# Mutations in a minibinder against a DUF5655 domain-containing protein

The target was a DUF5655 domain-containing protein.

Target sequence: MDVDAATQTMIDNLPAKTGKPLDEWFAVLDAAGLDKHGQAVVFLKTEHGMSHGFANLVVTLHRRRSAGTSSDADLVAAQYTGAKAALRPICDRLLAEAEALGADVEVAPKKTGVSLRRSKQFALVEAPSAKRIQLGLNLRGVAATERLRSMSGMCTHRVDLTSVNDVDDEVQGWLRAAYDLA

Starting binder sequence: GEEEMNEVLIEVAEMQDKELLRFLKRMKREARRGFRRTPEGKMMLQIFQIMHQLFDFPPELEKELEEVIEEFEQ

The predicted pose of the binder on its target:
């Protein structure tokens, strides 16, 4: 299950779990007129008894409805601040390589990673510490190597990258393979 | 399967803040005791990673979620 599938599952459960479908919660937030994400989340939690997970979902989707693509650059920038800023060139290189794979590639920044997608996620770019980029890859049926390690979670494999030069023919080949499988 | 993961996702998503914090602390302990190696533990890791990527949490919850994920990934 990826983040988009999880999002849809939560949306489908809003009526049963919160008492209103997504569109009605949007109307509640529109009427409240709260400008800040945190204010709106607190409002839903305190005034409507909503759990943090559902409140965060509703507010996130409400803001994305009006914000469009301008927030994507902010999401990437926020991930690469402070000590992690030095890793940004590796992220930029990986995104450029992924976009070159095909016109159907979607670059989907999230709060803590950048999802690379076709019909589904084929790779995930994360900076879990200031020491490395972790490139997650969905390579079902591909044998692990010392460099292409098996992982649990949303991706089947990972590669750790510490410099732009680590984005070499092997990494490009794995990105292509994950793209072709998606 | 996917339906089981959906059910657990919803159960976690509907937890109130104090309940969620206690749950995350318990999961960190259970991961240390070997839960992370079980099929259920691997499913929970996916859920925690999804939550971490999707939601903004208050600082205490965010820190605890990051620690839980780190523990499960060991």
């Amino acid at each position: 299950m990826d983040v988009d599938a999880a999002t849809q599952t939560m949306i489908d459960n809003l009526p049963a779990k919160t008492g209103k479908p997504l569109d009605e919660w949007f109307a509640v937030l529109d009427a409240a007129g709260l400008d800040k994400h945190g204010q709106a989340v607190v409002f839903l939690k305190t005034e409507h008894g909503m759990s943090h997970g559902f409140a965060n979902l509703v507010v996130t989707l409400h803001r994305r409805r009006s914000a469009g693509t301008s927030s994507d650059a902010d999401l990437v920038a926020a991930q690469y601040t402070g000590a992690k800023a030095a890793l940004r060139p590796i992220c930029d290189r990986l995104l450029a390589e992924a976009e070159a794979l095909g016109a159907d590639v979607e670059v989907a920044p999230k709060k803590t990673g950048v999802s690379l997608r076709r019909s589904k996620q084929f790779a995930l770019v994360e900076a879990p510490s200031a020491k490395r980029i972790q490139l997650g890859l969905n390579l079902r049926g591909v044998a692990a190597t010392e460099r292409l390690r098996s992982m649990s979670g949303m991706c089947t494999h990972r590669v750790d990258l510490t410099s732009v030069n680590d984005v070499d023919d092997e990494v490009q080949g794995w990105l292509r393979a994950a793209y072709d499988l998606a | 399967g996917e339906e089981e993961m959906n059910e657990v996702l919803i159960e976690v998503a509907e937890m109130q803040d104090k309940e969620l914090l206690r749950f995350l602390k318990r999961m960190k302990r259970e991961a240390r005791r070997g839960f992370r190696r079980t099929p259920e533990g691997k499913m929970m890791l996916q859920i925690f990673q999804i939550m971490h990527q999707l939601f903004d949490f208050p600082p205490e919850l965010e820190k605890e979620l990051e620690e839980v994920i780190e523990e499960f990934e060991q």

All structures and outcomes described here were predicted by computer, and none was tested in the laboratory.

## Ala13Val

When Ala13Val was introduced into the starting design, predicted binding improved greatly. In the binder's first helix, alanine had touched target Met10 and Phe54 and made a backbone hydrogen bond to Ser51. Valine kept these contacts and also reached target Gly53, although binder Leu9 lost touch with Met10. The slightly larger nonpolar side chain probably filled spare room. This mutant became the best design so far.

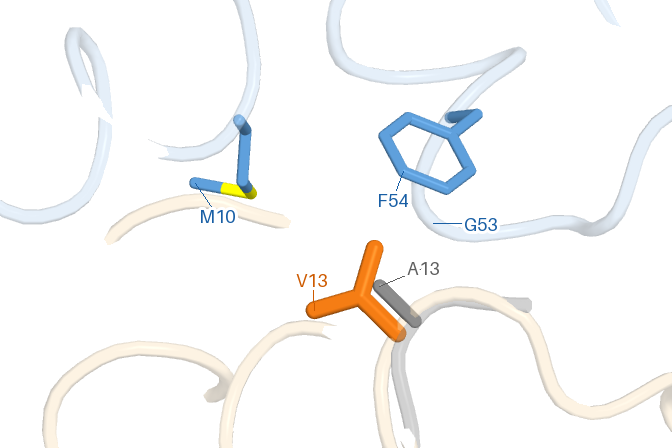
Ala13Val beside target Met10, Gly53 and Phe54, with the old side chain gray, the new one orange and target residues blue. Dashes in these pictures mark polar contacts in a single prediction; the text follows the consensus of the predictions, so the two can differ.

## Leu9Val

The predicted effect of Leu9Val, judged against the best design so far, was a reduction in binding. Leucine, also in the first helix, had rested against target Ala6 and Thr9, whereas valine touched Met1 and Met10. The shorter side chain may have covered this surface less well, despite contacts gained elsewhere. Leucine stayed.

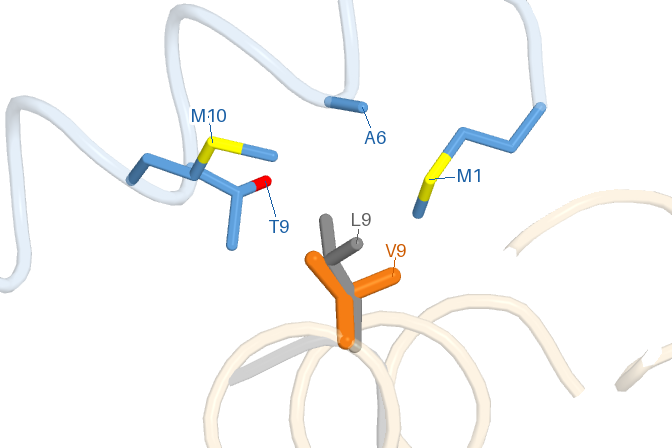
Leu9Val with target Met1, Ala6, Thr9 and Met10.

## Phe55Tyr

With Phe55Tyr, computed binding went down. From a binder loop, phenylalanine had nestled against target Met10, Gly53, Asn56 and Leu57. Tyrosine added a hydrogen bond to the Gly53 backbone but lost Leu57. Burying a hydroxyl takes room and strips away its water, costs that the new bond perhaps failed to repay. The mutation was dropped.

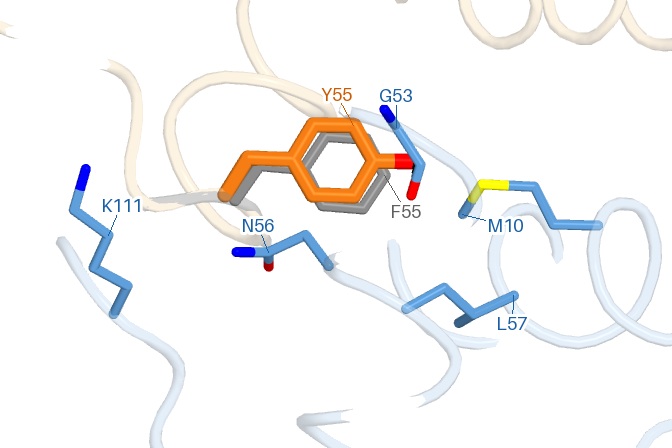
Phe55Tyr with target Met10, Gly53, Asn56, Leu57 and Lys111.

## Asn6Trp and Leu45His

For this binder, Asn6Trp with Leu45His was predicted to hinder binding. In the first helix, tryptophan gave up asparagine's hydrogen bond to target Thr9 while spreading over Met1, Ala5, Ala6 and Thr9. In the third helix, histidine replaced leucine's packing against target Ser152 and Gly153 with a hydrogen bond to Ser152. Either exchange could have caused the decline, and neither was kept.

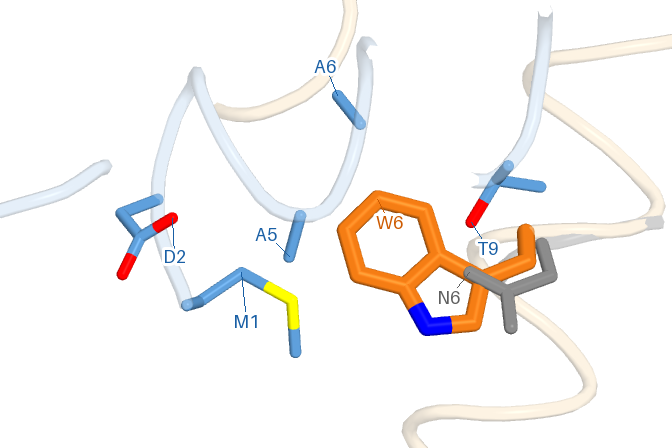
Asn6Trp with target Met1, Asp2, Ala5, Ala6 and Thr9.

## Gln53Ile and Phe57Arg

When Gln53Ile and Phe57Arg entered the best design so far, modelled binding held about steady. In the third helix, isoleucine preserved glutamine's contacts with target Val3, Lys111, Leu124 and Met154, adding Lys110 and a backbone hydrogen bond with Thr112. In the loop, arginine only grazed target His52, where phenylalanine had lain. A gain may have offset a loss, or both changes may have mattered little. Neither was carried forward.

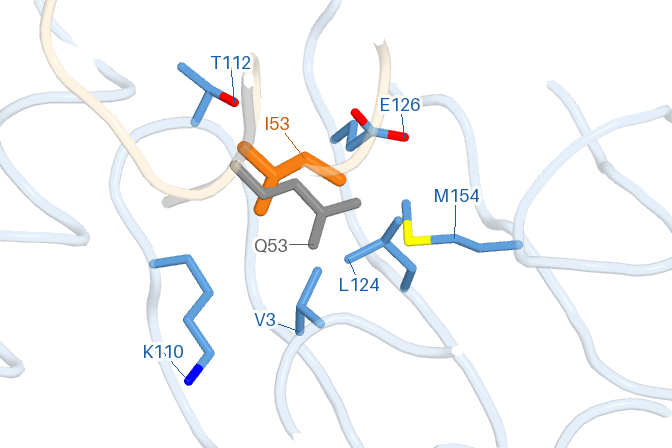
Gln53Ile with target Val3, Lys110, Thr112, Leu124 and Met154.

## Asn6Lys and Asp56Gln

The combined effect of Asn6Lys and Asp56Gln on predicted binding was roughly neutral. Lysine still touched target Thr9 but lost the hydrogen bond. In the loop, glutamine kept aspartate's backbone hydrogen bond to target His52, added another to Asn56, and traded contact with Lys111 for His37. These exchanges brought no clear advantage, and the pair was set aside.

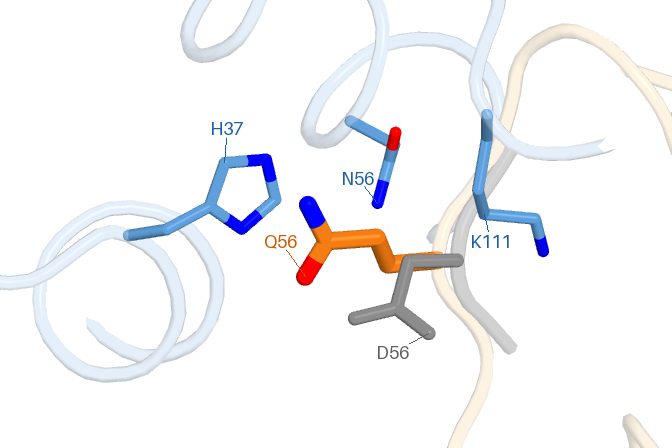
Asp56Gln with target His37, Asn56 and Lys111.

## Phe55Leu and Phe57Tyr

Making Phe55Leu and Phe57Tyr together raised predicted binding. Leucine retained the loop's contacts with target Met10, Gly53, Asn56, Leu57 and Lys111, and tyrosine lay against target His52 as phenylalanine had. Nearby, binder His52 gained a backbone hydrogen bond to target Lys111, and binder Leu54 reached target Leu57. The segment may have settled more comfortably, though neither mutation could be credited alone. Both joined Val13 in the best design so far.

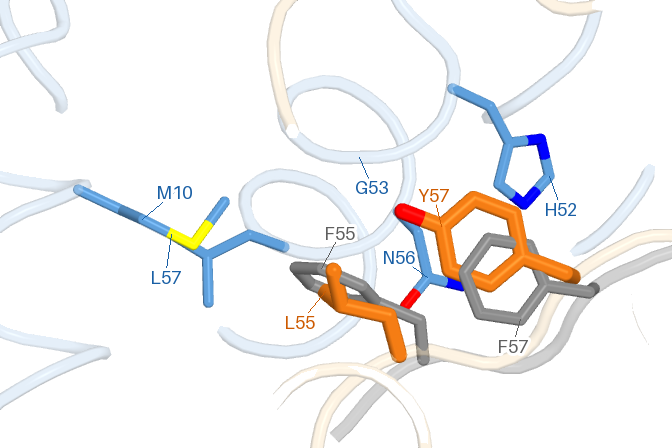
Phe55Leu and Phe57Tyr with target Met10, His52, Gly53, Asn56 and Leu57.

## Asn6Lys and Gln16Asn

For this binder, Asn6Lys with Gln16Asn made little difference to computed binding. Lysine again touched target Thr9 without hydrogen bonding. In the loop after the first helix, glutamine had bonded to the backbone of target Gly49, while the shorter asparagine found no lasting partner. Those bonds may have been worth little, since water competes for such groups. Neither mutation was retained.

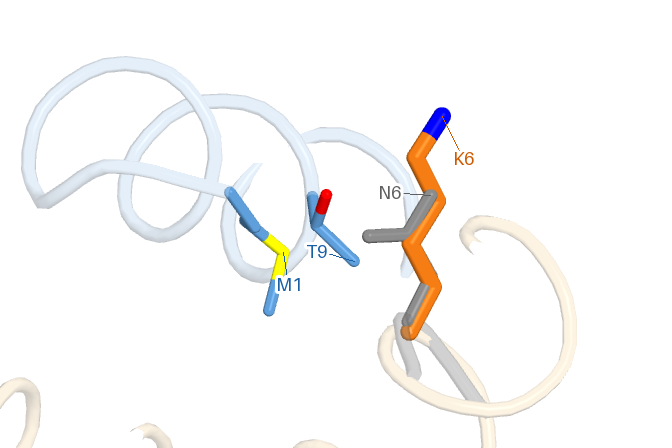
Asn6Lys with target Met1 and Thr9.

## Leu9Phe

When Leu9Phe was introduced, predicted binding improved. Leucine had by then been touching target Met1, Ala6 and Thr9; phenylalanine touched Met1, Ala6 and Met10. Binder Asn6 lost its hydrogen bond to Thr9, and some third-helix contacts shifted. Valine had also reached both methionines and fared worse, so the benefit plausibly came from the broad ring covering them and Ala6 together. This mutant became the best design so far.

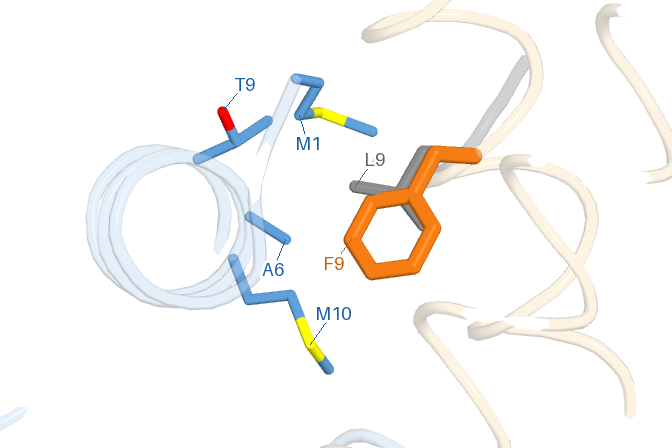
Leu9Phe with target Met1, Ala6, Thr9 and Met10.

## Ile50Phe

Judged against the best design so far, Ile50Phe reduced modelled binding. In the third helix, isoleucine had touched only target Met1, while phenylalanine extended to Asp2, Val3 and Ala6 as well. The wider contact did not explain the decline, although crowding near the start of the target chain was one possibility. Isoleucine stayed.

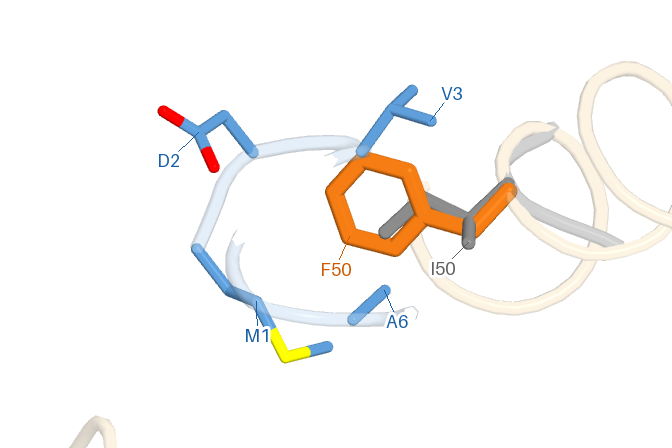
Ile50Phe with target Met1, Asp2, Val3 and Ala6, the old binder laid onto the new pose.

## Asp56Lys

With Asp56Lys, expected binding stayed about the same. Lysine kept the loop's backbone hydrogen bonds to target His52 and Asn56 but lost aspartate's contact with Lys111, and binder Ile10 lost target Phe54. Tolerance of a reversed charge, like the earlier glutamine result, suggested that this position worked mainly through its backbone. Aspartate remained.

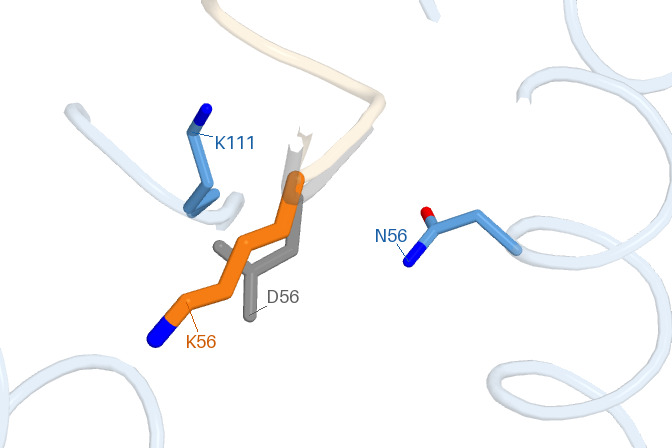
Asp56Lys with target Asn56 and Lys111.

## Gln49Leu

For this binder, Gln49Leu was predicted to be essentially binding-neutral. Glutamine, in the third helix, had hydrogen bonded to the backbone of target Met154; leucine instead leaned against neighbouring Gly153. Polar and nonpolar contacts apparently served about equally well beside this target loop. The mutation was not adopted.

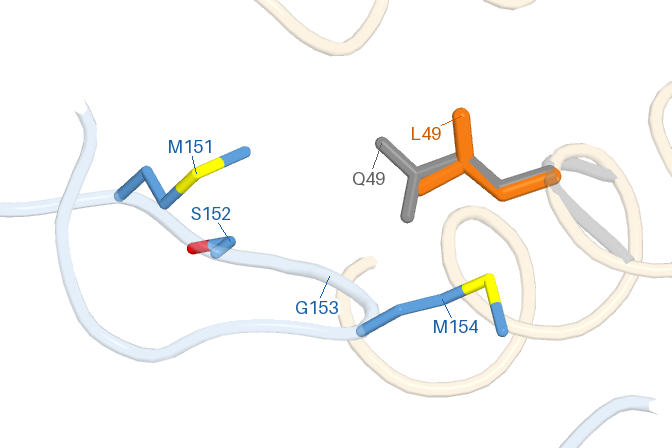
Gln49Leu with target Met151, Ser152, Gly153 and Met154.

## Val13Trp

When Val13Trp was introduced into the best design so far, predicted binding declined sharply. Tryptophan kept valine's contacts with target Met10, Ser51 and Phe54, reached Gly53 and Leu57, and hydrogen bonded to the Gly53 backbone. Despite further gains elsewhere, binder Asn6, Ile10 and Leu54 lost target Thr9, Phe54 and Ala6, respectively. A space that suited valine better than alanine probably could not take tryptophan without disturbing the surrounding fit. Valine stayed.

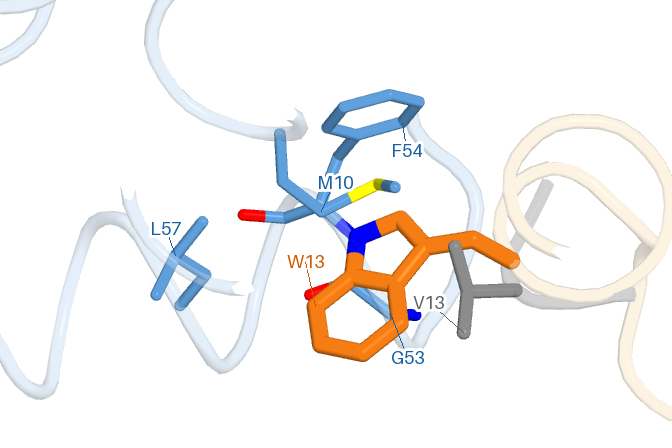
Val13Trp with target Met10, Gly53, Phe54 and Leu57.

## Gln16Phe

The computed effect of Gln16Phe was a reduction in binding. Phenylalanine exchanged glutamine's hydrogen bond to target Gly49 for packing against Met50 and Ser51. The earlier mutant containing Gln16Asn had lost that bond without evident cost, so the bulky nonpolar ring seemed the likelier problem. Glutamine was kept.

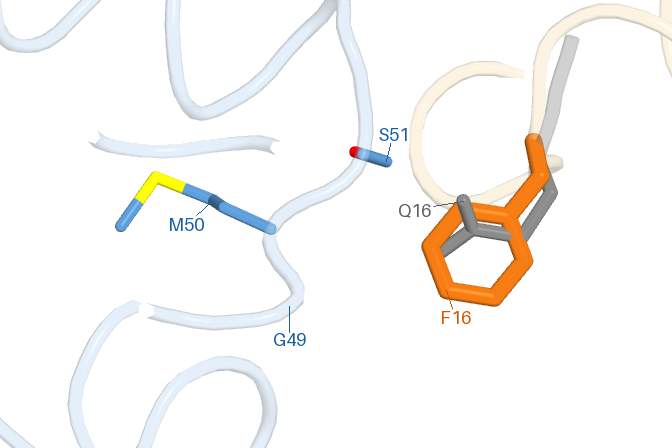
Gln16Phe with target Gly49, Met50 and Ser51.

## Gln46Tyr and Gln53Ile

Making Gln46Tyr and Gln53Ile together lowered predicted binding. In the third helix, tyrosine kept glutamine's contact with target Gly153, added Met1 and Met154, and hydrogen bonded to the Met1 backbone. Isoleucine again added target Lys110, while target Ala6 switched partners from binder Leu54 to Ile50. These contacts did not explain the decline. Gln53Ile had appeared in a neutral pair, but with a different partner and background, so tyrosine could not be singled out. Both were discarded.

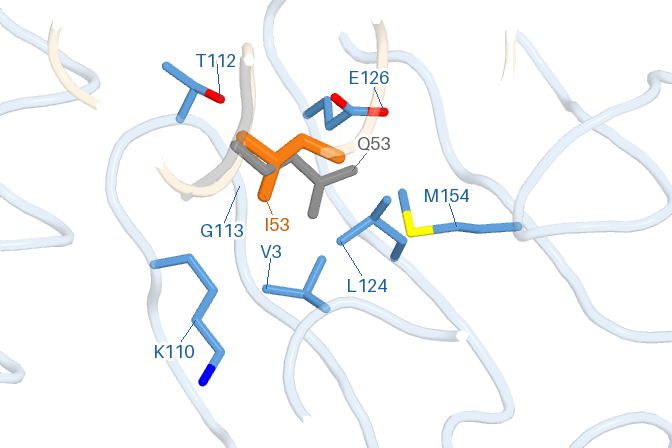
Gln53Ile with target Val3, Lys110, Thr112, Leu124 and Met154.

## The final design

The best design overall carried Ala13Val, Phe55Leu, Phe57Tyr and Leu9Phe, and was predicted to bind far better than the start, with a confidently modelled interface.

Final binder sequence: GEEEMNEVFIEVVEMQDKELLRFLKRMKREARRGFRRTPEGKMMLQIFQIMHQLLDYPPELEKELEEVIEEFEQ

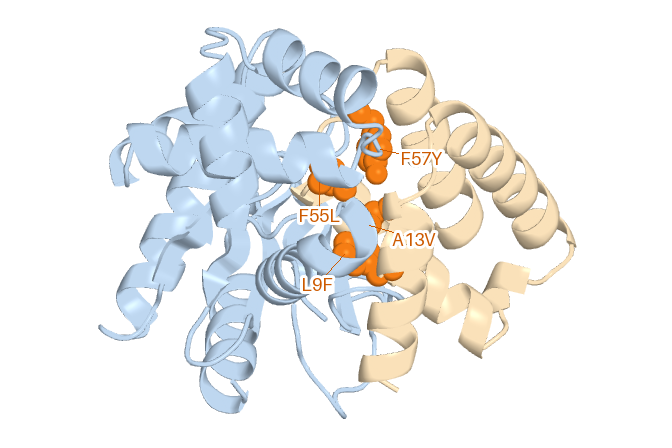
The final complex, with the target pale blue, the binder pale orange and side chains that differ from the start as orange spheres.

## What this target wants from a binder

The predictions favored well-sized nonpolar side chains around target Met10: phenylalanine at binder position 9, valine at 13, and leucine at 55, the last tested only alongside Tyr57, whose ring lay against target His52. Binder Ile10 also covered the Met10 patch, and binder Glu14, Asp17 and Glu62 formed salt bridges with target Lys17, Lys45 and Lys111, though these positions were never varied.

Backbone hydrogen bonds from binder positions 52, 53, 55 and 56 tied the end of the third helix and its loop to the target. Positions 49 and 56 tolerated quite different side chains.

The predictions disfavored valine at 9, tryptophan at 13, tyrosine at 55 and phenylalanine at 16 or 50, as well as the pairs containing Trp6 or Tyr46. Several of these touched more of the target yet fared worse, so the modelled results favored matching each side chain to the available space over adding bulk to gain contacts.